A nanobody against an archaeal CRM domain-containing protein

The nanobody in this run covered a mostly helical surface of an archaeal CRM domain-containing protein, where acidic and polar side chains lie among a few hydrophobic ones. All structures were modelled, and every effect on binding was judged from how a predicted interface scored, with nothing measured.

Target sequence: MMKAPLHIIKYAKNRDLLVSLRIGKEGVTDSLIKELDAQLRSKNIIKLKANKQILASSEQRNTVFLDLANSTNSSLIFQRGNVAVYWRPK

Starting nanobody: QVQLQESGGGLVQPGGSLRLSCAASGLVDSIYSIGWFRQAPGKEREFVAMIRWYGTITDYADSVKGRFTISRDNGKNTVYLQMDSLKPEDTAVYYCAAQVVVRVGGIQQPSEFSWGQGTQVTVSS

Predicted structure:
């Protein structure tokens, strides 16, 4: 796992970074991985949100968010509640 | 911290089918992946199939693609390996294996594998 520079981590927490991808009921799917990968090719920082009530526990959320990082060869650099931010340098 | 119990092994003729089950208990909310490895006598343990716990992602060894199917029971902590078109070279002890999410140095990552005790599958005339 590559460590993100401090300015990237600060941007990941910035309210101006908009959610551009959401996780549905099916969890980690091939189509979700492909969409996240495509967005990361276009921008190297992507904010994602799980829809309410889909992942009931923090453990389930942690597992899904980690799976997406591994599946796209990206770094999970911020997580809070149902929100995760991914970074992949170009 | 996850316990795994396999079942469903046995003796079957070439071309036959078996379904293995793996029941998980303990830290089941933290499961990252569950799957199967196998080990024939005198050989190294090899990957067979894996399912990502919260989603639809599966992975298979090339040697079993098209013949084996991994699935999970909806609402249960049980994973199945449906083995069709069995061959003598599929003879092995089959181990259920799981990874859970752990925190190491403040970083979340998949754990090393936890292993079941294994179930024997024998494919013979």
């Amino acid at each position: 796992m590559m460590k993100a520079p401090l300015h990237i981590i600060k941007y990941a927490k910035n309210r101006d970074l908009l959610v551009s991808l959401r996780i549905g009921k099916e969890g980690v799917t091939d189509s979700l991985i492909k969409e996240l990968d495509a967005q990361l090719r276009s921008k190297n920082i992507i904010k994602l949100k799980a829809n309410k009530q889909i992942l009931a526990s923090s453990e389930q959320r942690n597992t899904v968010f980690l799976d997406l990082a591994n599946s796209t060869n990206s770094s999970l650099i911020f997580q809070r509640g149902n929100v995760a931010v991914y970074w992949r340098p170009k | 911290q996850v316990q795994l119990q396999e079942s469903g092994g046995g003796l079957v003729q070439p071309g036959g089918s078996l379904r293995l089950s793996c029941a998980a208990s303990g830290l089941v909310d933290s499961i990252y992946s569950i799957g199967w490895f196998r080990q024939a006598p005198g050989k190294e343990r090899e990957f067979v199939a894996m399912i990502r716990w919260y989603g639809t992602i599966t992975d298979y060894a090339d040697s079993v693609k098209g013949r084996f199917t991994i699935s999970r029971d909806n609402g249960k902590n049980t994973v199945y390996l449906q083995m069709d078109s069995l061959k003598p070279e599929d003879t092995a002890v089959y181990y259920c294996a799981a990874q859970v999410v752990v925190r190491v140095g403040g970083i979340q990552q998949p754990s090393e594998f936890s292993w079941g005790q294994g179930t024997q599958v024998t494919v013979s005339s």

Residues are numbered sequentially along each chain, not by an antibody scheme. At the centre of the site was the target helix bearing E59, Q60, N62, T63, V64, L66, D67, N70 and S71, with V28 through I33 to one side. Each trial mutated the parent, meaning the best nanobody so far.

Trial 1 made Y54H in CDR2. The tyrosine lay against the target's Q60, T63 and V64, and its backbone hydrogen-bonded to that of V28. The variant was a poorer predicted binder and could not be placed reliably. Histidine is smaller and more polar, so it probably covered this patch less well.

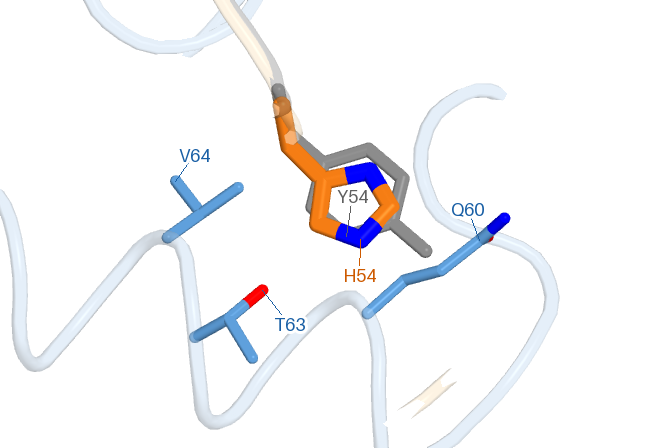
Y54H beside target Q60, T63 and V64, with the old side chain gray, the new one orange and target residues blue. The close-ups each come from a single predicted structure, whose polar contacts are dashed; the discussion ignores those that don't recur across predictions.

Trial 2 combined Y54P, G55M and T56G. Y54 and T56 both made backbone hydrogen bonds to target V28, T56 also touched T29, and G55 grazed E26 to V28. The result was a far poorer predicted binder, with no dependable pose. Adding a proline and moving a glycine may have reshaped the loop, besides removing the ring.

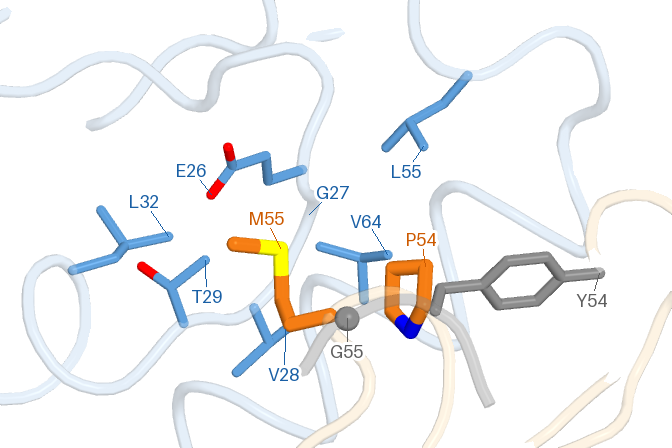
Y54P and G55M laid onto the parent's pose, near target E26 to T29 and V64.

Trial 3 tested Q109V in CDR3, where the glutamine only brushed target L66. This gave a poorer predicted binder whose placement was uncertain. So light a contact does not explain the loss, though a branched valine might disturb the loop.

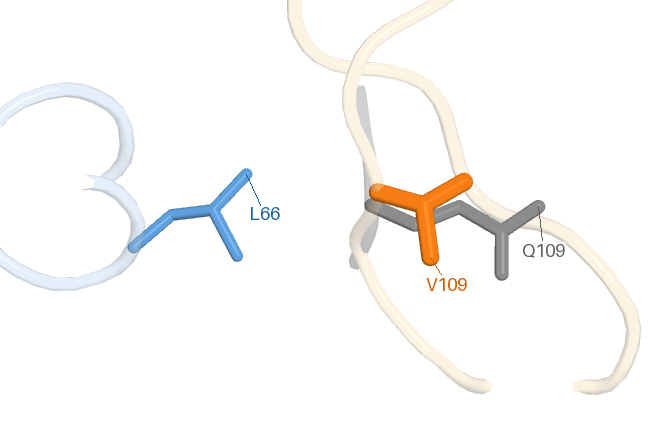
Q109V beside target L66.

Trial 4 brought Y32K, T56Q and Q108M. Y32, in CDR1, rested on the target's T63, L66 and D67 and hydrogen-bonded to N70, while T56 met V28 and T29, and Q108 met N62. The variant was a much poorer predicted binder, without a trustworthy pose. Losing the broad ring at 32 is a plausible cause, but was not tested alone.

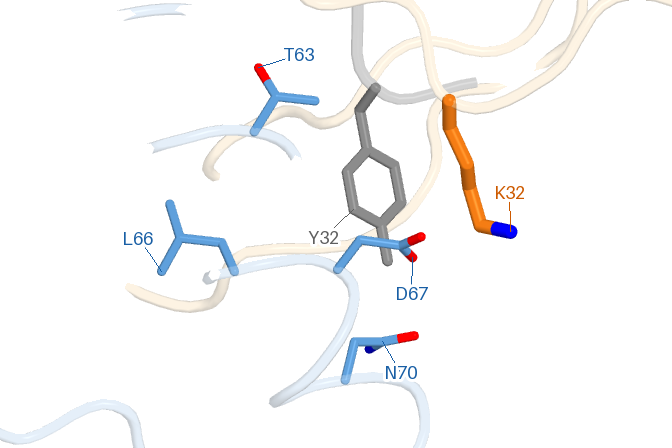
Y32K with target T63, L66, D67 and N70.

Trial 5 made Y32F, I57R and Q108L. Y32 and Q108 had the contacts just described, and I57 lay against the target's V28, T29, D30 and I33. A better predicted binder emerged and became the parent. R57 still touched I33, but also formed a salt bridge with D67 and a hydrogen bond to S71. F32 lay on L66, D67 and N70, and L108 on N62. The binder's R52 switched its hydrogen bond from S71 to N70, and both backbone bonds to V28 disappeared. A second arginine at the acidic D67 is an appealing explanation, although the three mutations share the credit.

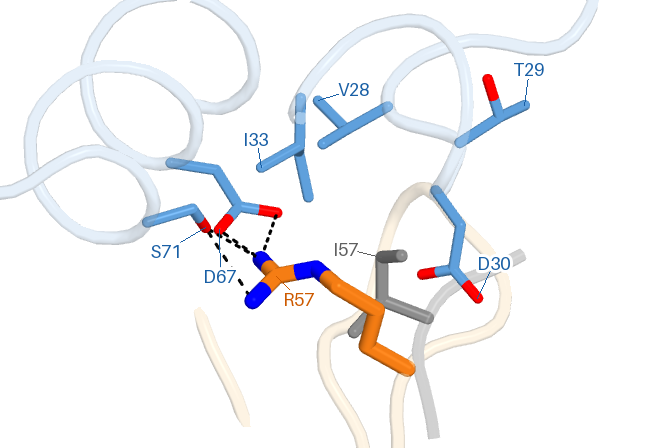
I57R with target V28, T29, D30, I33, D67 and S71.

Trial 6 changed a proline resting on target L66, with P110I. The variant was a better predicted binder and took over as parent. I110 lay against N70 and L108 gained contact with L66, while F32 left L66 and R52 sat less snugly on D67, keeping its salt bridge. The binder's D29 also came near the like-charged E59. Replacing the rigid proline may have let CDR3 settle better on the helix.

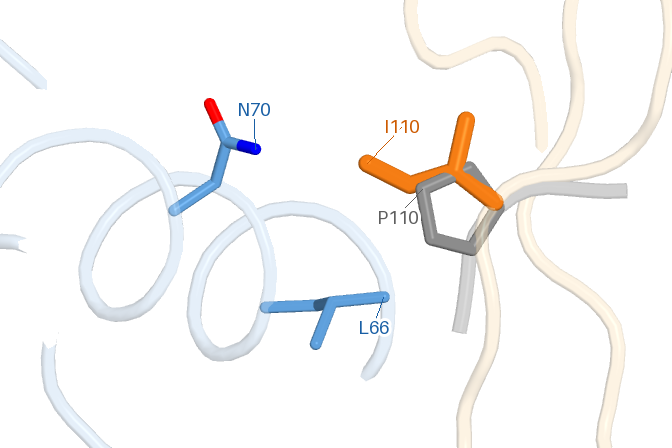
P110I near target L66 and N70.

Trial 7 introduced D29T, F32L and Q109Y. D29 hydrogen-bonded to the target's S57 and touched E59 and Q60, F32 lay on D67, and Q109 skimmed L66. Together they made a far poorer predicted binder. The threonine hardly reached the target, the leucine touched T63 and D67, and Y109 remained peripheral. The binder's Y54 regained its bond to V28 and R103 bonded to N62, but R52 lost N70. The contacts of D29 may have been worth more than relief from charge repulsion.

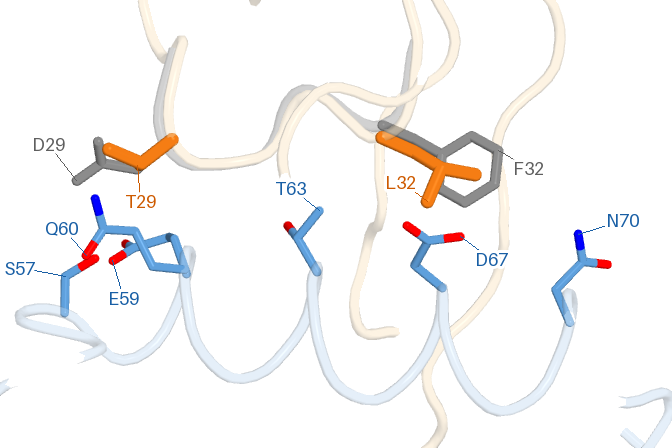
D29T and F32L with target S57, E59, Q60, T63, D67 and N70.

Trial 8 made D29R, S30N and Y54N. D29 sat by the target's S57, E59 and Q60, S30 grazed E59 and T63, and Y54 covered Q60, T63 and V64. This too was a much poorer predicted binder. R29 formed a salt bridge with E59 and N30 barely reached it, while N54 had no lasting contact and R52 lost N70. The new charge pair apparently could not make up for what was removed.

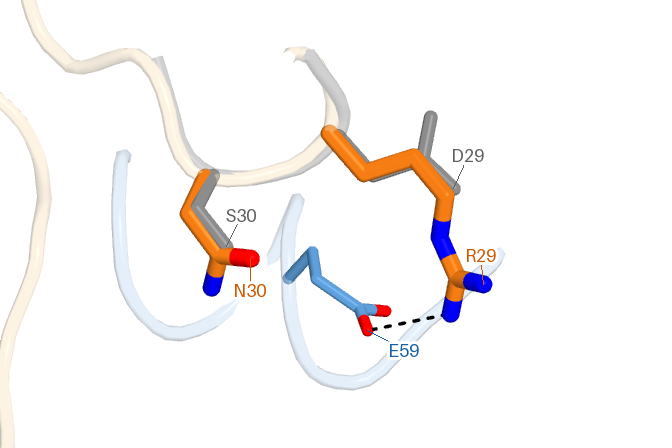
D29R and S30N beside target E59, with the parent laid onto the new pose.

Trial 9 tried D29P, F32W and L108S, at positions facing the target's S57 to Q60, D67, and N62 and L66, respectively. The variant was a far poorer predicted binder and had no reliable placement. Lost hydrogen bonding, crowding by tryptophan or reduced hydrophobic cover could each be responsible.

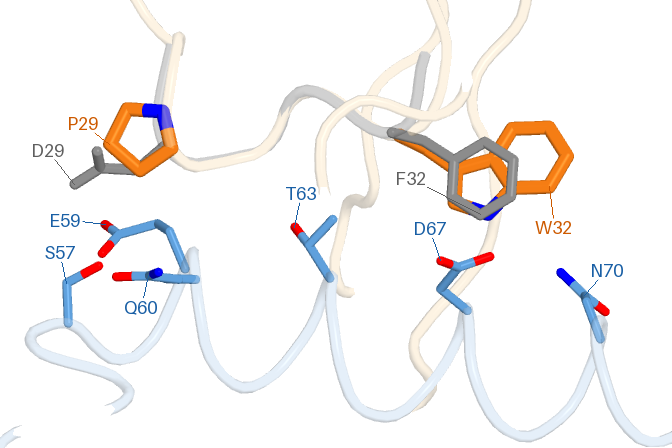
D29P and F32W with target S57, E59, Q60, T63, D67 and N70.

Trial 10 combined D29H, T56E and I110T. D29 held its bond to target S57, T56 now only brushed V28, and I110 rested on N70. The outcome was a poorer predicted binder. H29 touched only E59, E56 made no stable contact, and T110 moved to L66. F32 gained contacts, but the binder's R52, Y54 and L108 lost N70, V64 and L66 respectively, suggesting a less favorable seating.

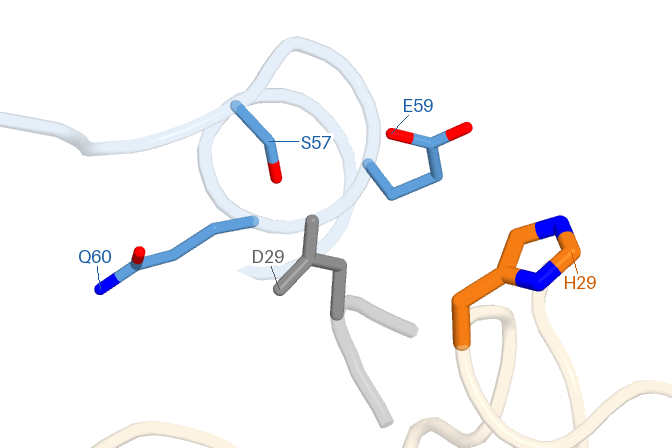
D29H with target S57, E59 and Q60.

Trial 11 made Q109P, replacing the glutamine at the edge of target L66. It produced a much poorer predicted binder that could not be confidently positioned. As with valine, loop shape seems a likelier cause than lost contact.

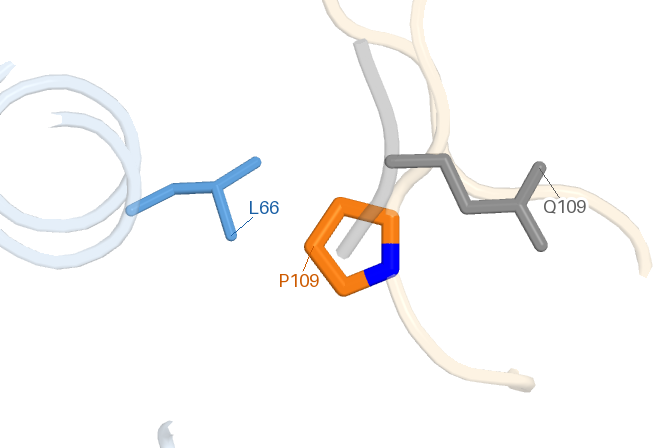
Q109P laid onto the parent's pose, beside target L66.

Trial 12 brought R52L, Y54F and I110Q. R52 formed a salt bridge with target D67 and a hydrogen bond to N70, Y54 covered Q60, T63 and V64, and I110 touched N70. The variant was a poorer predicted binder. L52 touched D67 without pairing its charge, and F54 shifted from V64 toward E59. Q110 met L66 and bonded to N70, but this probably did not replace the salt bridge.

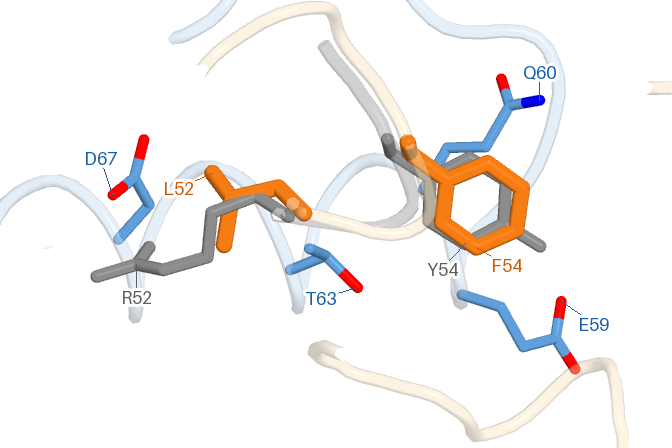
Y54F and R52L with target E59, Q60, T63 and D67, with the parent laid onto the new pose.

Trial 13 tested Y54N, V101Y and R103H. Y54 occupied its usual patch, V101 sat on the target's N62, T63 and L66, and R103 grazed N62 and Q79. A far poorer predicted binder resulted, with no credible pose. Shrinking one central side chain while enlarging another may have spoiled the fit.

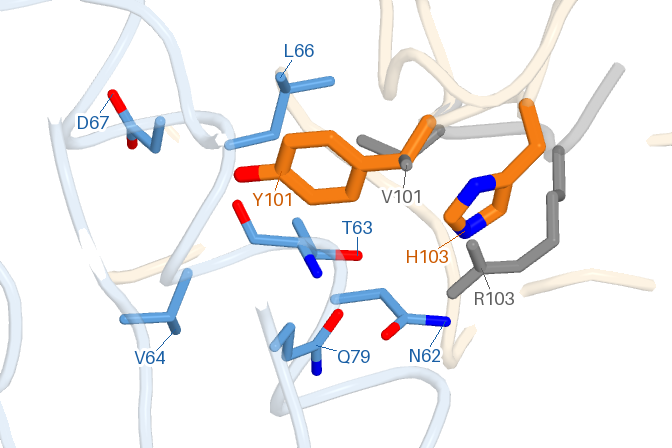
V101Y and R103H laid onto the parent's pose, near target N62, T63, V64, L66, D67 and Q79.

Trial 14 made R52Y alone, replacing the arginine bonded to target D67 and N70. This was a much poorer predicted binder. Y52 scarcely reached D67, although T56 recovered its backbone bond to V28. This single mutation gave the clearest evidence that position 52 needs a long, positive side chain.

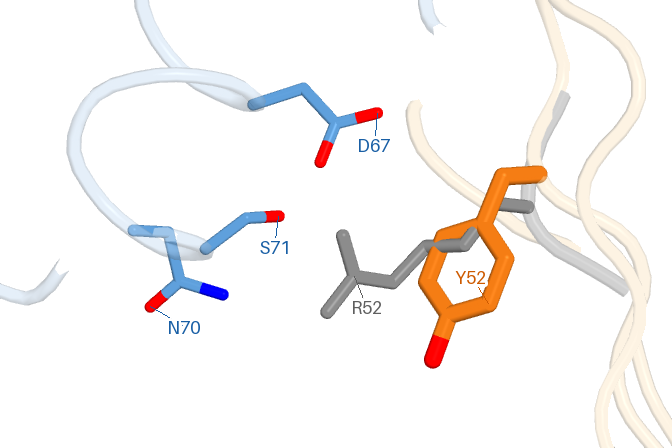
R52Y with target D67, N70 and S71.

Trial 15 combined D29L, S30V and Y54L. The first two positions faced the area around target E59, and the third covered Q60, T63 and V64. The variant was a far poorer predicted binder, and its pose was unresolved. Aliphatic side chains probably suited the polar end of the helix badly, and the ring at 54 was gone again.

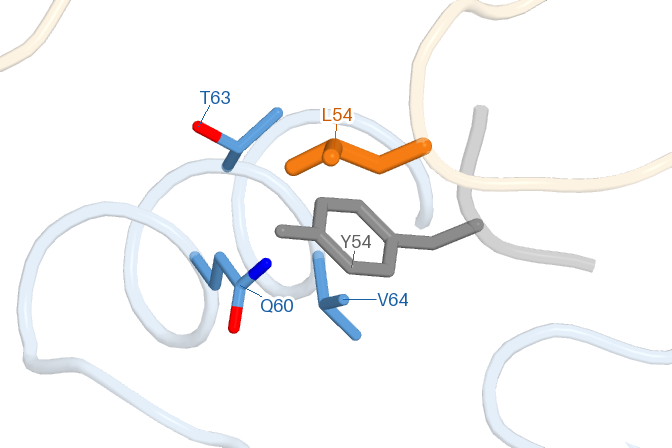
Y54L with target Q60, T63 and V64.

Trial 16 made R103T, I107E and E112P in CDR3. R103 lightly touched the target's N62 and Q79, and the other two had no persistent contact. The variant was a far better predicted binder and became the parent. T103 only brushed N62, while E107 and P112 stayed clear of the target. I110 left N70, and D29 no longer sat close to the charge of E59. These contacts do little to explain so large a gain, which may reflect a better-shaped loop.

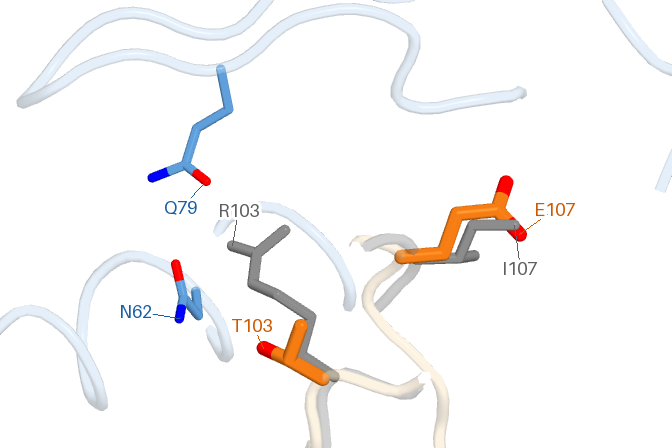
R103T and I107E, with target N62 and Q79.

That design was the overall best, a far better predicted binder than the start, with a confidently modelled interface. It carried Y32F, I57R, R103T, I107E, Q108L, P110I and E112P.

Final nanobody: QVQLQESGGGLVQPGGSLRLSCAASGLVDSIFSIGWFRQAPGKEREFVAMIRWYGTRTDYADSVKGRFTISRDNGKNTVYLQMDSLKPEDTAVYYCAAQVVVTVGGELQISPFSWGQGTQVTVSS

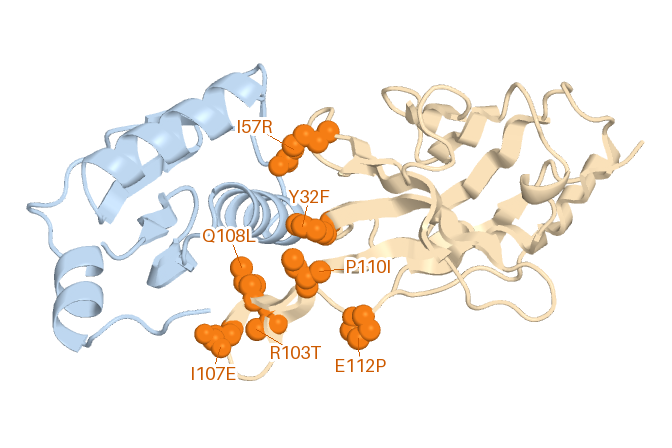
The final complex, with the target pale blue, the binder pale orange and side chains that differ from the start as orange spheres.

For this target, the predictions favor arginines at binder positions 52 and 57, both pairing with the target's D67 and hydrogen-bonding to N70 and S71 respectively. They favor tyrosine at 54 over Q60, T63 and V64, phenylalanine at 32 against D67 and N70, and aliphatic V101 and L108 over N62 and L66. Aspartate at 29, bonded to target S57, is worth keeping despite nearby E59, although it was only ever replaced alongside other residues. In CDR3, the predictions prefer isoleucine to proline at 110, and T103, E107 and P112 as a set. They argue against removing the charge at 52, shrinking the ring at 54, or putting valine or proline at 109, where even a residue with little target contact mattered.